Tuning a nanobody against a putative anti-sigma-factor antagonist

The starting design is a 118-residue nanobody that lies across a mostly helical face of a putative anti-sigma-factor antagonist from Magnetofaba australis. All structures and binding effects described here are computed, and none has been measured.

Target, possibly one domain of the protein: MMSDSSIDIKISGRNVAITPRGKLSINNGFDETRPVLNQFRDEKAESIEVDLTHCTHIDSSGLGLLLMLQEACANKVRLLHPQPGVASVLKTALMERIMEVVA

Starting nanobody: QVQLVESGGGLVQPGGSLRLSCAASGFNFSKAMFNWYRQVPGQGLEWVTSILENGYTFYADSVKGRFTVSRDNPKSTVSLQMNSLKPEDTGVYYCMALEGSGEIVRHWGQGTQVTVSS

Predicted starting complex, target first:
Amino acid sequence: MMSDSSIDIKISGRNVAITPRGKLSINNGFDETRPVLNQFRDEKAESIEVDLTHCTHIDSSGLGLLLMLQEACANKVRLLHPQPGVASVLKTALMERIMEVVA
Amino acid sequence: QVQLVESGGGLVQPGGSLRLSCAASGFNFSKAMFNWYRQVPGQGLEWVTSILENGYTFYADSVKGRFTVSRDNPKSTVSLQMNSLKPEDTGVYYCMALEGSGEIVRHWGQGTQVTVSS
């Protein structure tokens, strides 16, 4: 059995780039993102960008993970390039009212 | 039949408190994420707070420290305690639920009016 889901994280100073691939949920995203949440708990990140180009699916637990990332960021998290299915979920959840969604 | 029914709104002076309630039925309450939104006069819909199924809470900066969201799974009720109210908190407050393990489905309540005025 193979999982095609993964998360790449790059931290440069107070700027964070997160690139999930495959499904984004708390089950496959929390352990990978925990270092970001811990590092920026007290002194917030200046920017967090989540590149959704290769994210094929997001469920409600994945939306919760995005909210946790927003807690770690001083500015609105930027969600970049969601595929149509993911974009539909983000619109249904009104995520654009909480963070920035960039086509 | 899904229902979200808000209550507890009213008129209050600046600095006062109100507690809003959202009673839910017709779906699996314990597996849903709940949100409060408000429609501010002359402005669009504004996110106020979210509470996850596991109880984690998140707040807009404008209300953090003053508002507390909570859920009571046995009673299928979400509550919003609003303290230190300001005139800019005036609006219609809506409870919104997101549920579903596959496709996410959104449900809105009817809204309850909160007016903060001298």

Residues are numbered sequentially along each chain, without an antibody numbering scheme. In the binder's CDR2, L52 rests against target G64, Y56 against M68, and F58 against L67, M68 and E71. In CDR3, M96 meets target L94, L98 meets T92 and A93, I104 meets V89, and R106 hydrogen-bonds to the backbone of T92. Framework residues Y37, L45, W47 and W108 together cover target L94, R97 and I98. Each variant is built from and compared with the incumbent, the best design so far.

What do S30G and A32S do in CDR1?

Prediction: The pair is predicted to be helpful and is carried forward. Neither position touches the target consistently, before or after, but binder E53 gains a hydrogen bond to target S60. An indirect change in loop shape may be responsible, and neither swap can be credited alone.

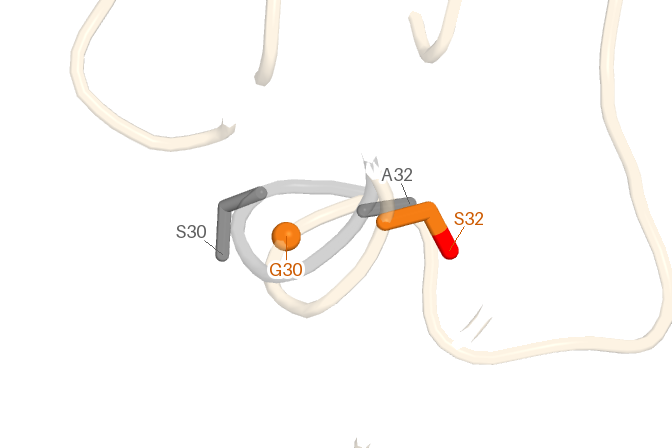
S30G and A32S, with no target residue near enough to draw; close-ups show old side chains in gray, new ones in orange and target residues in blue. In every panel, a dashed line is a polar contact in that particular model; the text goes by what most predictions agree on, which may be fewer bonds.

How does S50V fare in CDR2?

Prediction: This swap is predicted to be harmful, so the incumbent stays. Valine, like serine, only grazes target L67, so trading a hydroxyl for a branched hydrophobic group adds little. Binder M33 gains contact with target S60, and the contacts leave the loss unexplained.

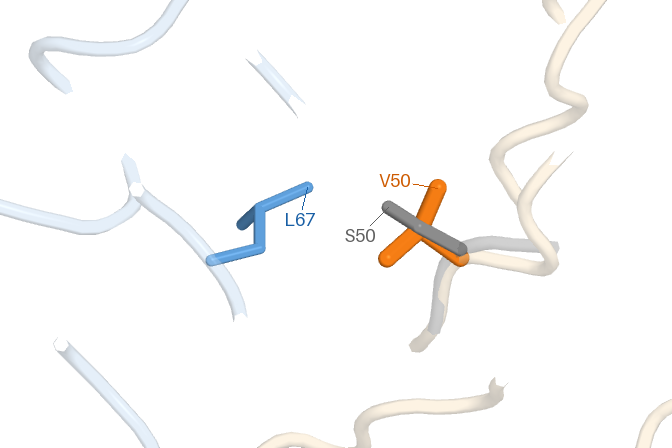
S50V beside target L67.

What happens with R106N in CDR3?

Prediction: The variant is expected to be very harmful. In the incumbent, arginine hydrogen-bonds to the backbones of target K91 and T92. Asparagine retains only the T92 contacts, while binder Y37 gains a bond to the backbone of target A93. Arginine's reach and multiple hydrogen-bond donors probably suit this stretch of backbone better.

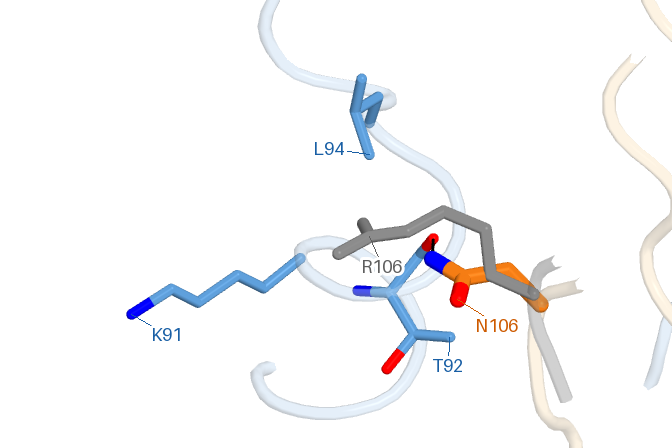
R106N with target K91, T92 and L94.

And L98K, also in CDR3?

Prediction: It is predicted to be severely harmful. Leucine sits against target A93, whereas the lysine variant cannot be placed reliably on the target. A charge is likely a poor match for this largely nonpolar spot.

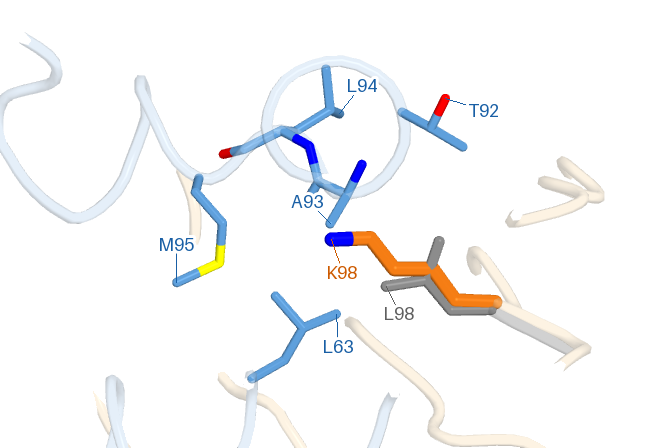
L98K overlaid on the earlier design's pose, near target T92, A93 and L94.

What comes of combining F58A with L98E?

Prediction: Together they are computed to be very harmful, and no dependable binding arrangement emerges. Alanine removes the ring that covers target L67, M68 and E71, while glutamate replaces the leucine at target A93 with a charge. Either could account for the loss.

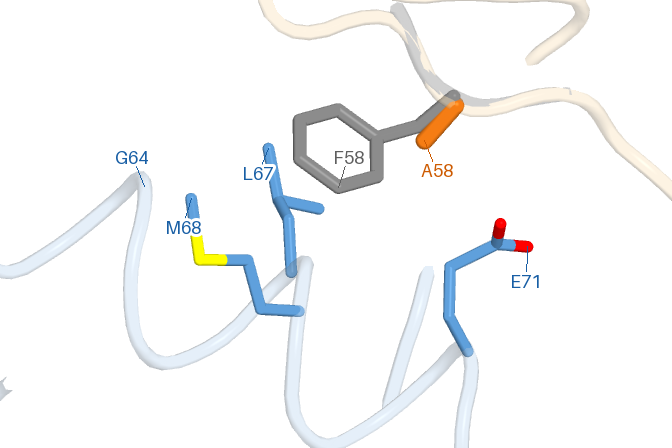
F58A laid over the earlier design's pose, with target L67, M68 and E71.

How about F58I with I104F?

Prediction: This pair is predicted to be strongly harmful. Isoleucine keeps the old ring's partners, target L67, M68 and E71. In the incumbent, I104 lies against target D59 and S60, and phenylalanine extends that to L63 and V89. Binder K64 also approaches the like-charged target K44. Repulsion or poorer shape may contribute, but touching more residues is no guarantee of a better fit.

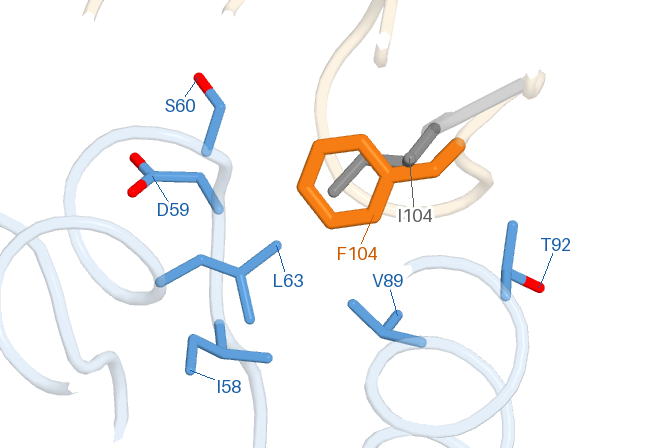
I104F among target D59, S60, L63 and V89.

What does F58Y do on its own?

Prediction: The added hydroxyl is predicted to be very harmful. Tyrosine touches target L67, M68 and E71 just as phenylalanine does, so the contacts offer no explanation. One possibility is that the hydroxyl is awkward to accommodate against this partly hydrophobic helix surface.

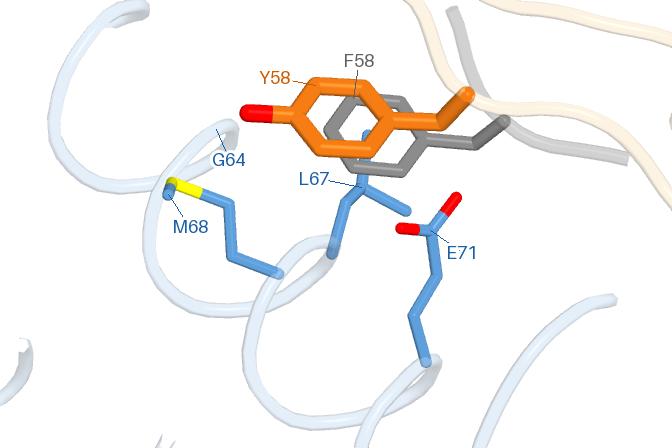
F58Y against target L67, M68 and E71.

What is the effect of G100D in CDR3?

Prediction: The swap is predicted to be helpful and joins S30G and A32S in the incumbent. Glycine has no lasting contact, whereas aspartate settles against target S60 and hydrogen-bonds to both its side chain and its backbone. These bonds apparently outweigh the cost of approaching the negatively charged target D59.

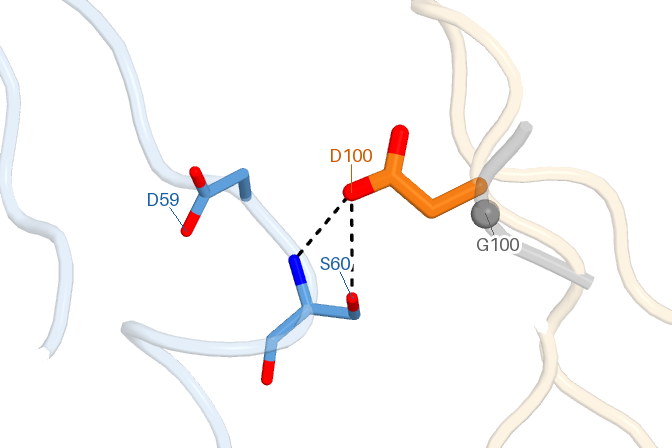
G100D next to target D59 and S60.

How do L52D and F58L fare together?

Prediction: The combination is expected to be harmful. Aspartate stays against target G64, which has no side chain to pair with its charge. Leucine at 58 keeps target L67 and E71 but exchanges M68 for Q70, and binder M33 now reaches target L67. Weaker hydrophobic coverage is a plausible cause, though the swaps cannot be separated.

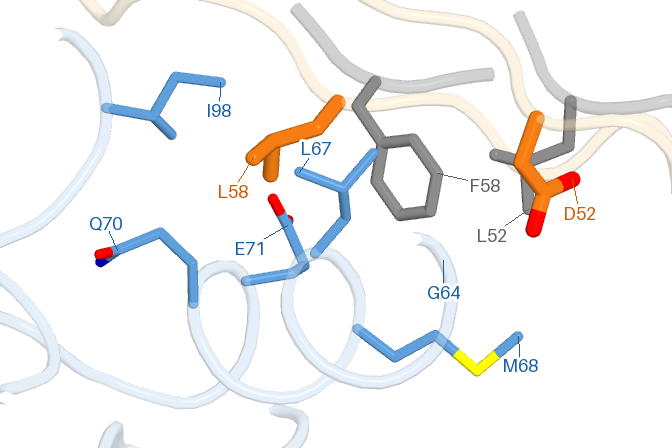
L52D and F58L with target G64, L67, M68, Q70 and E71.

What follows from I104Y?

Prediction: Tyrosine here is predicted to be severely harmful. The incumbent's isoleucine touches target D59, S60 and L63. Tyrosine keeps D59, drops L63, reaches V89 and hydrogen-bonds to the backbone of S60, while binder D100 loses both its bonds to that serine. The ring seems to displace a useful neighbor, and new contacts from binder F58 and R106 do not compensate.

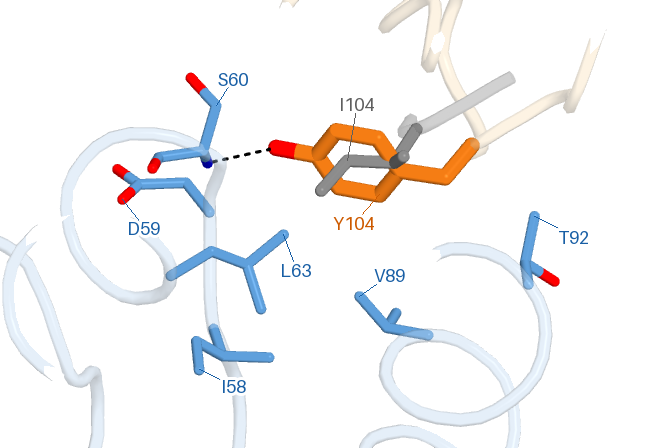
I104Y with target D59, S60, L63 and V89.

What if I104Y is paired with R106H?

Prediction: The pair is computed to be very harmful, leaving the binder's placement uncertain. It replaces both the isoleucine beside target L63 and the arginine bonded to the backbone of target T92. I104Y already carries a large penalty, so histidine's share is unknown.

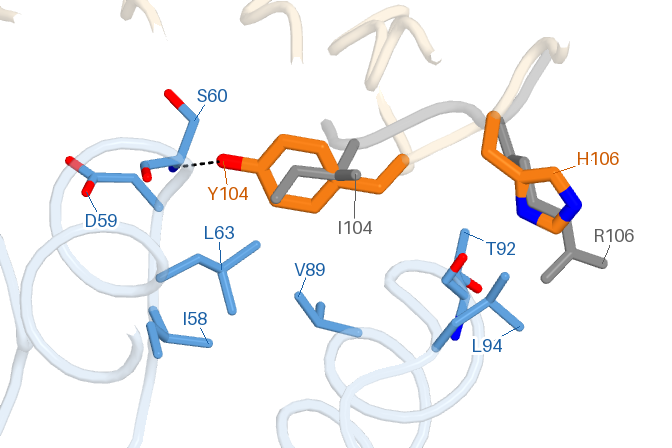
I104Y and R106H near target S60, L63, V89, T92 and L94.

What do F58I and L98F do together?

Prediction: These swaps are predicted to be strongly harmful, and the model finds no convincing complex. Both stay hydrophobic, but one shrinks the side chain on target L67 and M68, and the other enlarges the one on T92 and A93. Shape probably matters at one or both sites.

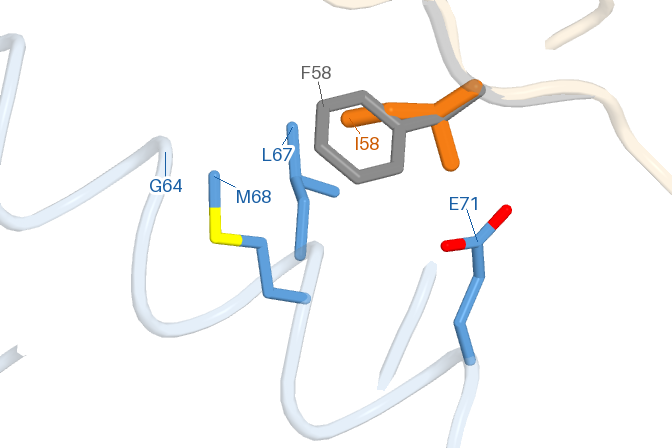
F58I superimposed on the earlier design's pose, beside target L67, M68 and E71.

How does I104S behave?

Prediction: It is expected to be very harmful, with no trustworthy placement on the target. Serine is small and polar, and probably cannot fill the space isoleucine occupies beside target D59, S60 and L63. Given the result with tyrosine, this site appears to prefer a medium-sized nonpolar group.

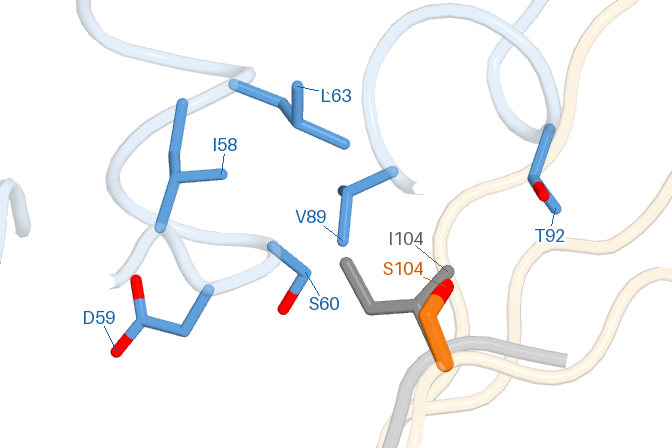
I104S shown on the earlier design's pose, with target D59, S60 and L63.

What about L52Y alongside F58I?

Prediction: The variant is predicted to be severely harmful. Where leucine touches only target G64, tyrosine also reaches S60 and S61 and hydrogen-bonds to the S61 backbone. Isoleucine at 58 keeps target L67 and E71 but trades M68 for Q70. Every variant containing F58I fares poorly, so tyrosine's own effect is unclear.

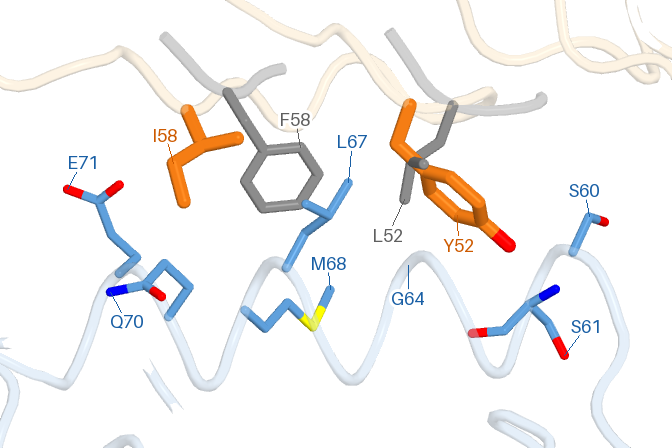
L52Y and F58I along target S60, S61, G64, L67, M68, Q70 and E71.

What results from S50T with I104G?

Prediction: The two are predicted to be very harmful, and the binding arrangement becomes unreliable. Threonine enlarges a residue that only brushes target L67, while glycine removes the side chain lying against target D59, S60 and L63. The result with I104S makes glycine the likelier cause, without proving it.

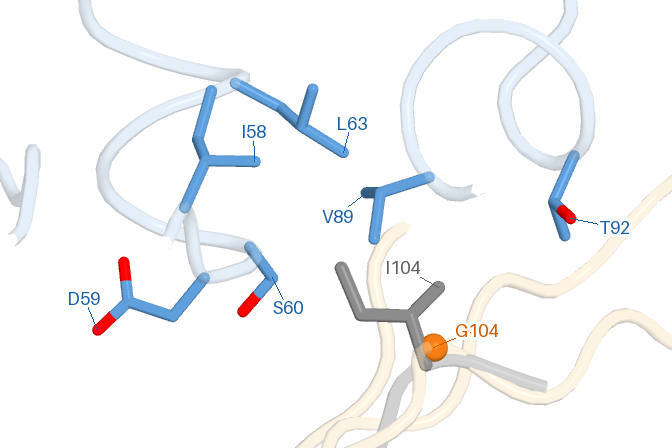
I104G placed on the earlier design's pose, near target D59, S60 and L63.

How do Y56T and F58L fare in CDR2?

Prediction: This combination is computed to be strongly harmful. Tyrosine rests on target M68, which threonine scarcely reaches. Leucine at 58 preserves contact with target L67, M68 and E71, while binder K64 nears the like-charged target K44. Removing both rings probably leaves the methionine poorly covered, though neither swap is isolated.

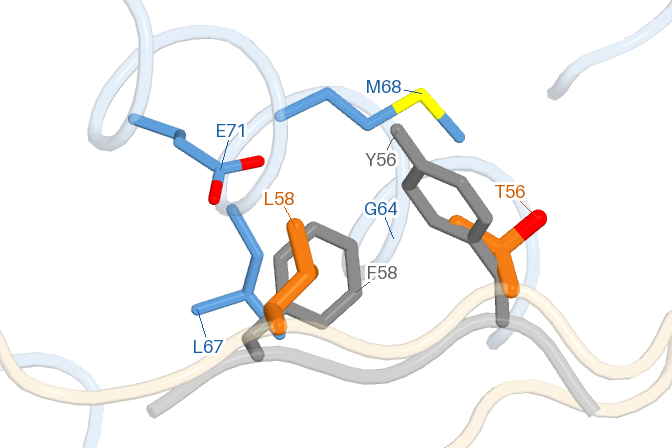
Y56T and F58L beside target L67, M68 and E71.

The best design overall carries S30G, A32S and G100D. It is predicted to bind far better than the start, and its interface is modelled with confidence.

Its sequence: QVQLVESGGGLVQPGGSLRLSCAASGFNFGKSMFNWYRQVPGQGLEWVTSILENGYTFYADSVKGRFTVSRDNPKSTVSLQMNSLKPEDTGVYYCMALEDSGEIVRHWGQGTQVTVSS

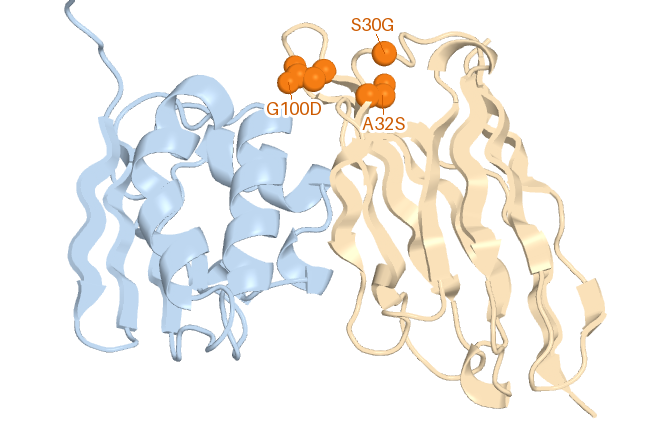
The whole final complex, with the target in pale blue, the binder in pale orange and side chains that differ from the start as orange spheres.

What does this target want from a binder?

The predictions favor a close-fitting hydrophobic surface with hydrogen bonds alongside it. On the binder, that means F58 over target L67 and M68, L98 at T92 and A93, and I104 beside S60 and L63. L52 and Y56 also look worth keeping, though they are only changed in pairs. Binder Y37, L45, W47, M96 and W108 cover target L94, R97 and I98, but are untested. Among polar contacts, the predictions favor R106 for the backbone around target T92, and an aspartate at 100 for target S60, which binder E53 also engages.

The predictions argue against lysine at 98, a hydroxyl on the ring at 58, valine at 50, asparagine at 106, and either a bulky ring or a tiny side chain at 104. Extra contacts alone are a poor guide, especially when they cost an existing hydrogen bond.